The starting design was a 93-residue minibinder against a DUF6966 domain-containing protein from Salmonella enterica.

Target sequence: MKEKIRSTINDIIIVLQDNNERYWGNIFKEYLILLDGDYEQCIYNMKTLYGGMGSFNDLVLHKAGIPDKDENNKLDLLRHELYGLLK

Starting binder sequence: HILDKQEVKYMIKAQFAKEVYKEGIDLHLDPYSKPDGELVYIIDNPTEEKKKTIEKVFEELKNKILEKHKDNFEEEPKITLKIEGDTVYIKVD

The binder lay against the target with its first helix, first strand and neighbouring loops. Its Asp4 and Lys13 formed salt bridges with target Lys69 and Asp76, while its Tyr10 hydrogen-bonded to target Asn72, Asn73 and Asp76. The backbone of binder Leu29 bonded to target Asn57, and the following loop reached target His80, Tyr83 and Lys87.

All structures and outcomes here were predicted by a model, without experimental testing. Each step mutated the best design so far, called the reference, and was compared with it.

## Step 1: Y10N and P31R

Y10N replaced the tyrosine bonded to target Asn72, Asn73 and Asp76, and P31R a proline resting on target Tyr83. The variant was far inferior by the score and could not be placed reliably on the target. Asparagine may have been too short, or arginine repelled by target Arg79.

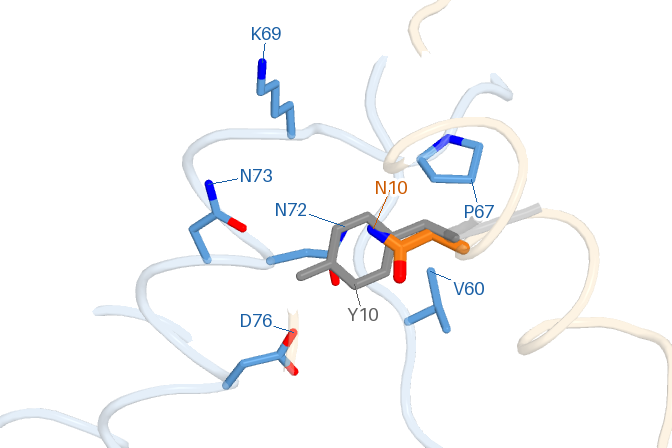
Y10N near target Asn72, Asn73 and Asp76, with the old side chain gray, the new one orange and target residues blue. Only one of the repeated predictions is pictured each time, with dashes for its possible hydrogen bonds; the text follows the consensus of the predictions, so the two can differ.

## Step 2: A17W and P31L

Binder Ala17 grazed target Met53 and Asp58, and binder Pro31 touched target Tyr83. With A17W and P31L, the score was essentially unchanged. Tryptophan lay against target Met53, Gly54 and Asp58, and leucine against target Tyr50 and Tyr83, its backbone bonding to His80. Lost packing on target Asn57 and Lys87 may have offset these gains.

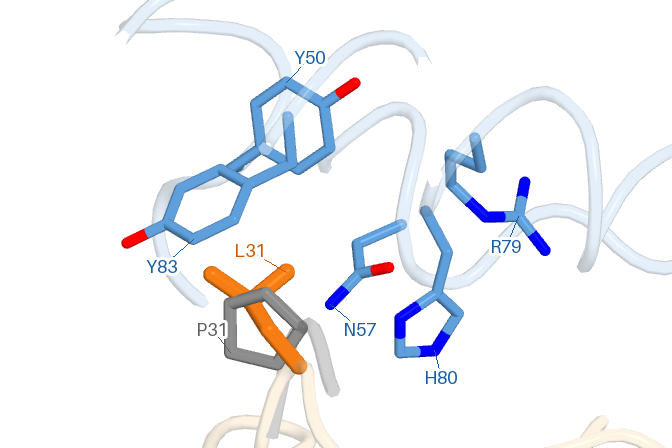
P31L beside target Tyr50, His80 and Tyr83.

## Step 3: Q6M and A14V

Q6M removed a glutamine that touched target Lys69 and hydrogen-bonded to Asn73, while A14V enlarged an alanine against target Val60. The result was inferior by the score. Both new residues kept their packing, but methionine could not make the hydrogen bond. That loss, or crowding by valine, was a plausible cause.

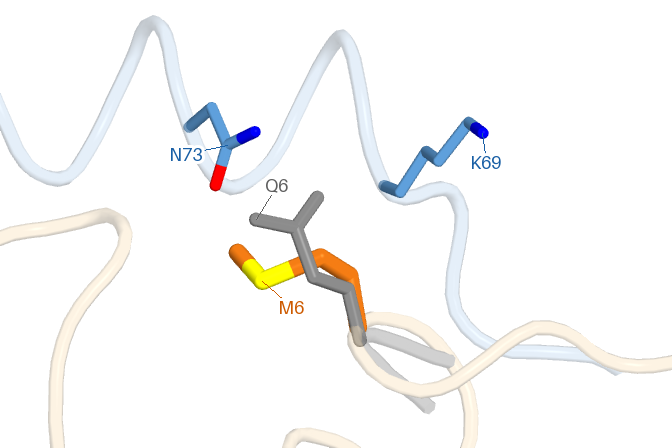
Q6M beside target Lys69 and Asn73.

## Step 4: Y10L and L27N

Y10L exchanged the hydrogen-bonding tyrosine, and L27N a leucine that brushed target Gly52 and Met53. The score showed no clear difference. Leucine packed on target Val60, Pro67 and Asn72, and the asparagine made a backbone-to-backbone bond with target Met53. These contacts perhaps compensated for the tyrosine's bonds.

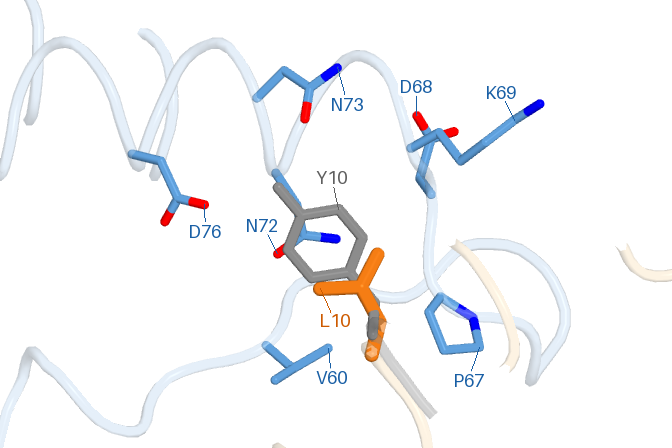
Y10L among target Val60, Pro67 and Asn72.

## Step 5: A17G and L27I

A17G and L27I altered two residues that only skimmed the target around Met53. This design was level with the reference. Both replacements remained peripheral, which probably explained the tolerance, although binder Tyr32 lost its bond to target Lys87.

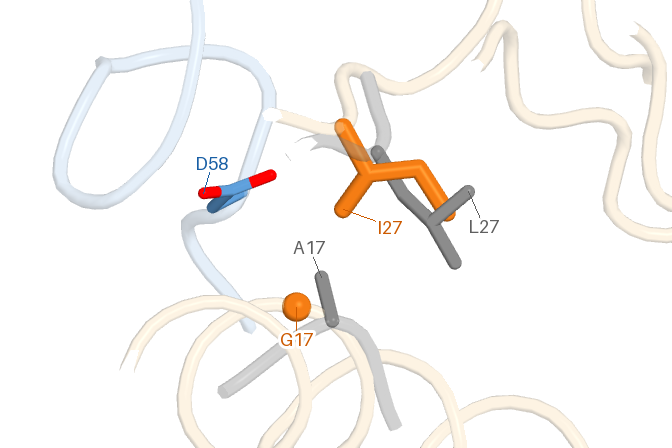
L27I and A17G, with target Asp58.

## Step 6: M11F and Y32Q

M11F changed a methionine lying on target Ile66 and Pro67. Y32Q replaced a tyrosine that contacted target His80 and Tyr83 and hydrogen-bonded to Lys87. By the score, little changed. Phenylalanine kept both contacts while glutamine kept only target Tyr83, suggesting that the tyrosine's other interactions were dispensable here.

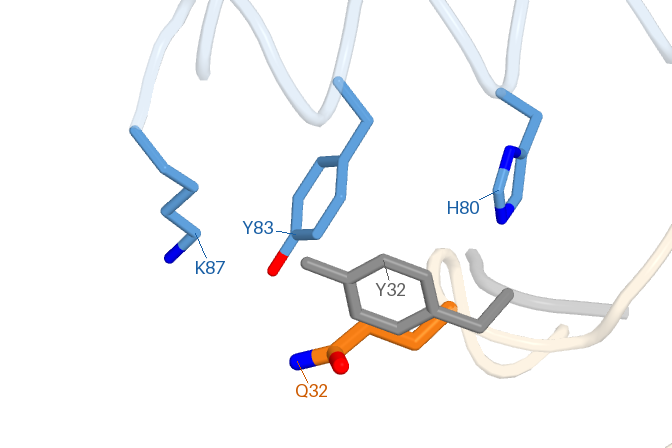
Y32Q near target His80, Tyr83 and Lys87.

## Step 7: D4I

D4I alone removed the salt bridge to target Lys69. The variant scored about the same. Isoleucine still leaned on that lysine, and binder Leu3 and Glu7 gained contact with target Ile66, so packing may have substituted for the charge pair.

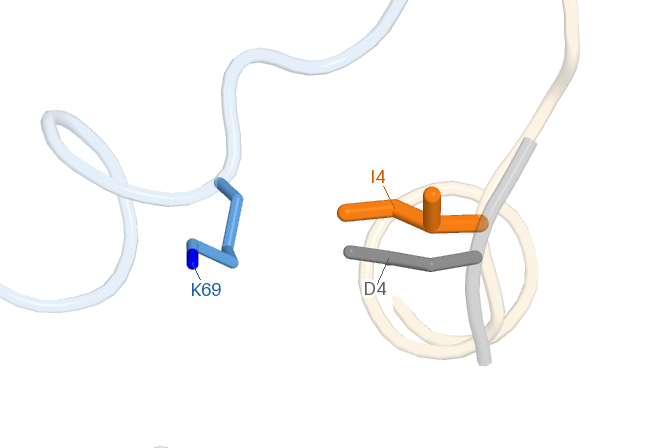
D4I beside target Lys69.

## Step 8: H28I and Y32E

H28I replaced a histidine against target Gly52, and Y32E the tyrosine spanning target His80, Tyr83 and Lys87. The pair was superior by the score and became the reference. Isoleucine settled on target Gly51, while glutamate retained target Tyr83 and formed a salt bridge with Lys87. Charge pairing offered a likely explanation, though isoleucine, which suits strands, may have contributed.

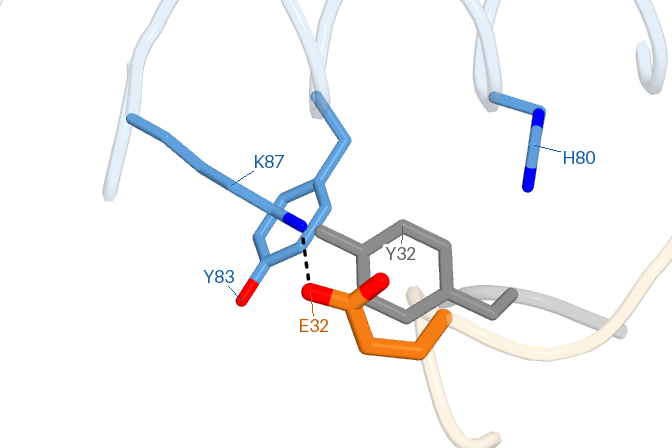
Y32E with target His80, Tyr83 and Lys87.

## Step 9: E7F and A17R

Binder Glu7 rested on target Lys69, and binder Ala17 lay at the edge of target Met53 and Asp58. E7F with A17R proved far inferior by the score. Phenylalanine moved to target Pro67. Arginine gained a salt bridge with target Asp58 and a bond to the Gly52 backbone, but binder Lys13 and Ile28 lost packing on target Asp58 and Gly51. The new interactions may have displaced more useful ones.

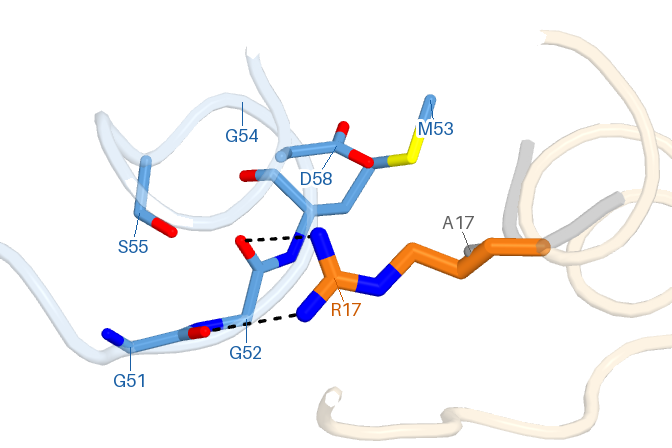
A17R near target Gly52, Met53 and Asp58.

## Step 10: K34L and P35E

K34L replaced a lysine that scarcely reached target His80, and P35E a proline lying on target Asp76, Leu77 and His80. By the score this design was superior, and both mutations were carried forward. Leucine took over the proline's three contacts, glutamate made no lasting contact, and binder Lys13 gained a bond to the target Asn57 backbone. Leucine plausibly fitted this partly nonpolar patch better.

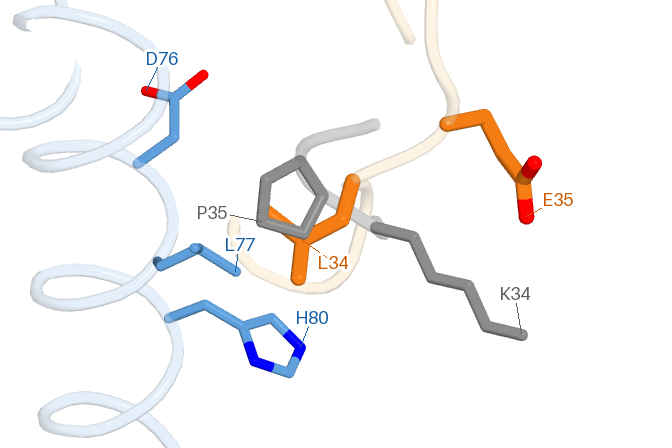
K34L and P35E by target Asp76, Leu77 and His80.

## Step 11: D4S and E32N

D4S and E32N removed the acids paired with target Lys69 and Lys87, respectively. The score placed the variant far below the reference. Serine hardly reached its lysine, and asparagine touched only target His80 and Tyr83. Losing both salt bridges probably mattered, especially as serine lacked the packing that isoleucine had supplied at position 4.

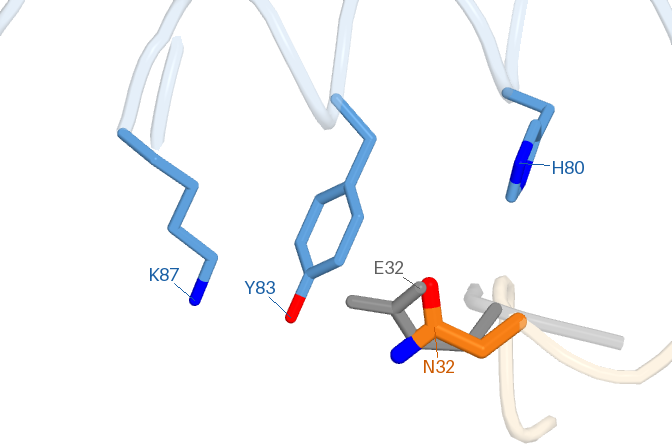
E32N near target His80, Tyr83 and Lys87.

## Step 12: M11K and E32L

M11K changed the methionine on target Pro67, and E32L the glutamate bridging to target Lys87. This combination was markedly inferior by the score. Packing on target Pro67 and Tyr83 survived, but the salt bridge did not. Its loss may have been responsible, as may the added positive charge near the target's Lys69 region.

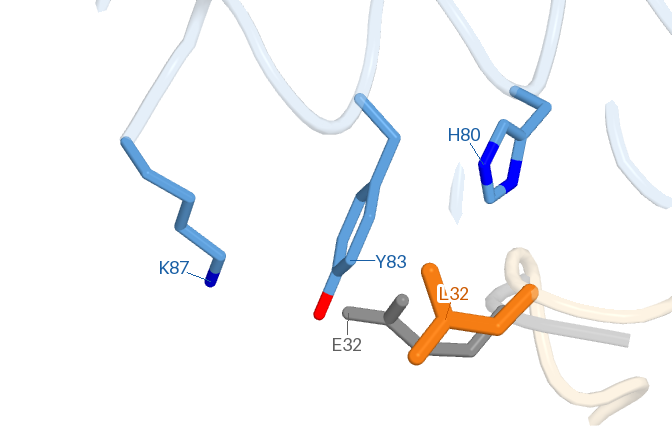
E32L near target His80, Tyr83 and Lys87.

## Step 13: A14W and P31Y

A14W and P31Y put large rings in place of an alanine on target Val60 and a proline on target Tyr50 and Tyr83. The design was far inferior by the score. The rings additionally reached target His62 and Arg79, but binder Gln6 lost its bond to target Asn73, and binder Leu34 its contact with target Asp76. The bulk may have shifted the binder.

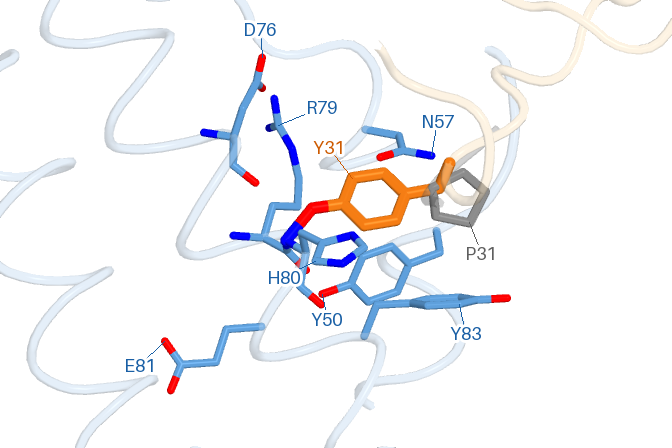
P31Y among target Tyr50, Arg79 and Tyr83.

## Step 14: E7N

E7N shortened and neutralized the glutamate against target Lys69. This single mutation was superior by the score and entered the reference. Asparagine kept the contact, while binder Tyr10 gained packing on target Asn73 and, like binder Met11, left target Pro67. The helix may have seated differently, but the contacts gave no clear explanation.

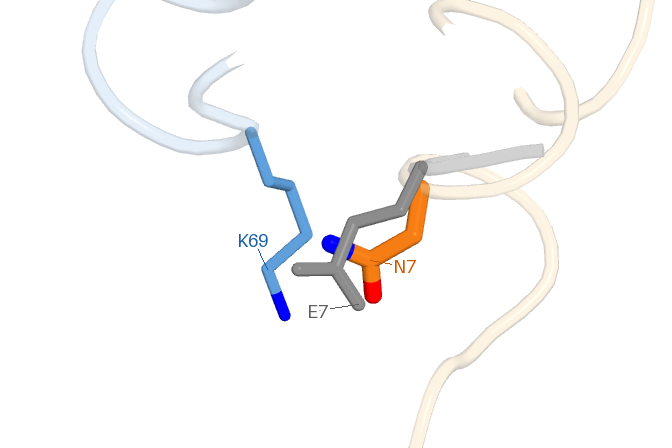
E7N beside target Lys69.

## Step 15: D4Q and L34G

D4Q replaced the aspartate paired with target Lys69, and L34G the leucine on target Asp76, Leu77 and His80. A large drop in the score followed. Both new residues only grazed the target, and binder Asn7 lost contact with target Lys69. Two anchors had apparently been weakened together, and glycine may also have loosened the loop.

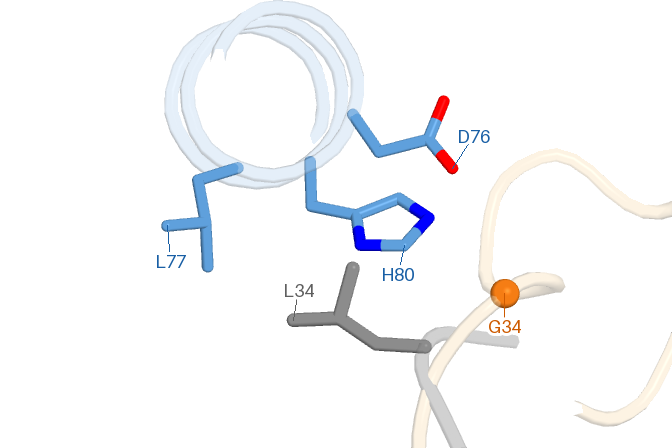
L34G near target Asp76, Leu77 and His80.

## Step 16: Y21W

Y21W enlarged the ring lying on target Met53. The variant was neither superior nor inferior by the score. Tryptophan made the same contact, suggesting that either ring could cover the methionine.

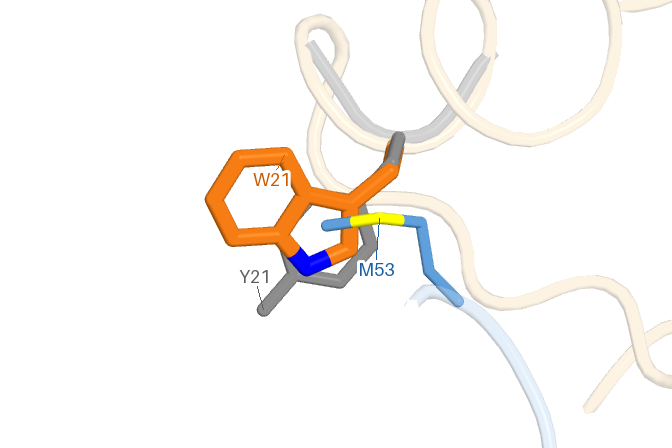
Y21W against target Met53.

## Step 17: Y10W and A14S

Y10W replaced the tyrosine bonded to target Asn72, Asn73 and Asp76, and A14S the alanine on target Val60. The score stayed about level. Tryptophan packed on target Asn72 and Asp76 and bonded to Asn73, while serine kept the valine contact. Binder Lys13 lost its salt bridge, perhaps offset by a new backbone bond from binder Glu32 to target His80.

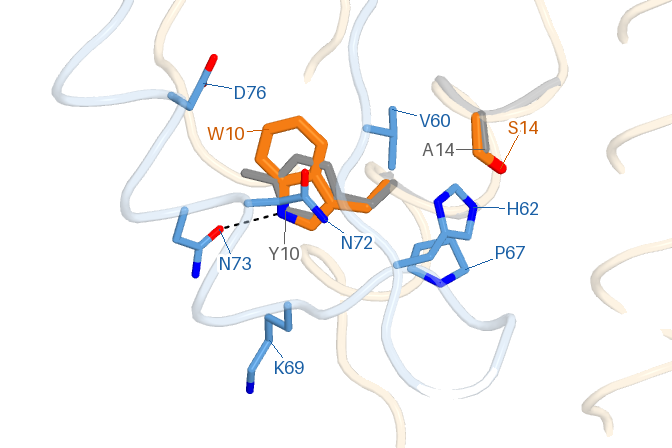
Y10W and A14S near target Val60, Asn72, Asn73 and Asp76.

## Step 18: L29W and E38L

L29W changed a leucine that packed on target Asn57 and bonded to it through the backbone. E38L changed a glutamate with no stable target contact. The pair was superior by the score and was retained. Tryptophan preserved the leucine's interactions and extended to target Asp76 and Arg79, while binder Asp26 gained a bond to the target Met53 backbone. The broad ring was the likelier contributor, since Leu38 stayed off the interface, but neither mutation was tested alone.

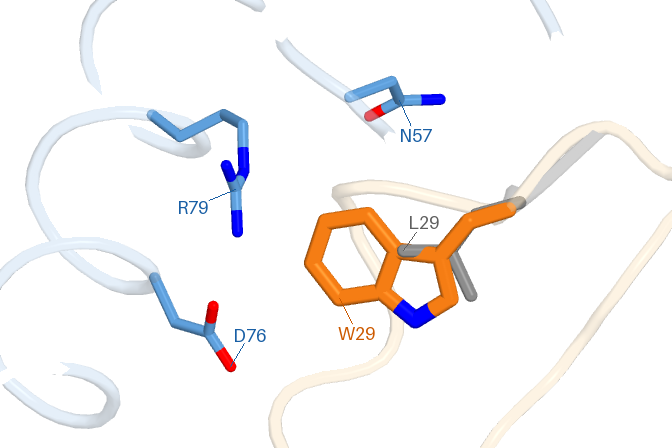
L29W among target Asn57, Asp76 and Arg79.

## Step 19: N7W and P31W

N7W replaced the asparagine on target Lys69, and P31W the proline on target Tyr50 and Tyr83. By the score, the result was far inferior. Binder Trp7 shifted to target Ile66, and binder Trp31 merely brushed target Asn57 and His80. Neighbouring binder residues lost packing on target Arg79, His80 and Tyr83, suggesting that the loop had been pushed away.

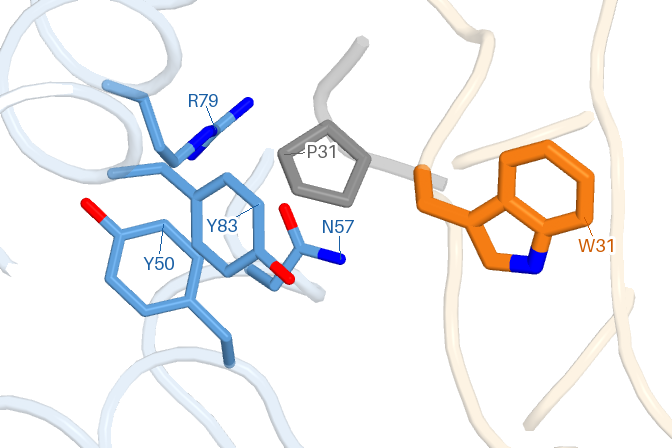
P31W near target Tyr50, Asn57, Arg79 and Tyr83.

## The resulting design and the target's preferences

The best design came from step 18 and carried E7N, H28I, L29W, Y32E, K34L, P35E and E38L. It was far superior to the start by the score, with a confidently predicted interface.

Final binder sequence: HILDKQNVKYMIKAQFAKEVYKEGIDLIWDPESLEDGLLVYIIDNPTEEKKKTIEKVFEELKNKILEKHKDNFEEEPKITLKIEGDTVYIKVD

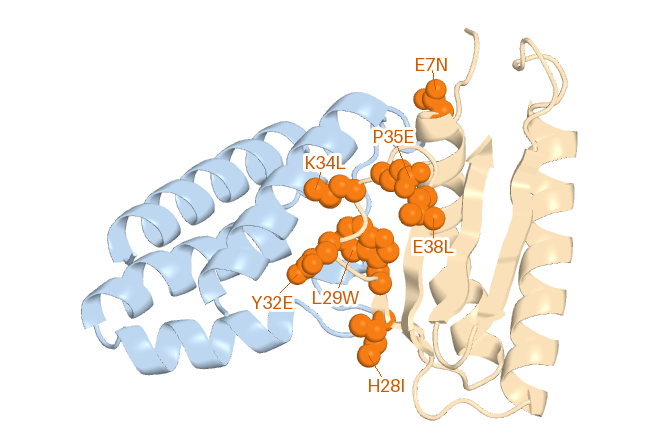
The whole final complex, with the target pale blue, the binder pale orange and side chains that differ from the start as orange spheres.

Along the binder's helix, the predictions favored a residue at position 4 that paired with or packed on target Lys69, a hydrogen-bonding glutamine at 6, and asparagine over glutamate at 7. Position 10 accepted tyrosine, tryptophan or leucine against target Asn72. Binder Lys13 paired with target Asp76, a small residue at 14 suited target Val60, and an aromatic ring at 21 covered target Met53.

In the strand and loop, they favored isoleucine at 28 on target Gly51, tryptophan at 29 across target Asn57, Asp76 and Arg79, and proline or leucine at 31 on target Tyr50 and Tyr83. Glutamate at 32 complemented target Lys87, and leucine at 34 covered target Asp76 and His80.

The predictions argued against large rings at binder positions 7, 14 and 31, added positive charges at 11, 17 and 31, and removal of the acid at 32 or the side chain at 34. These warnings came from paired mutations, so each remained an inference. Added contacts did not in themselves improve predicted binding, and often came at the expense of existing ones.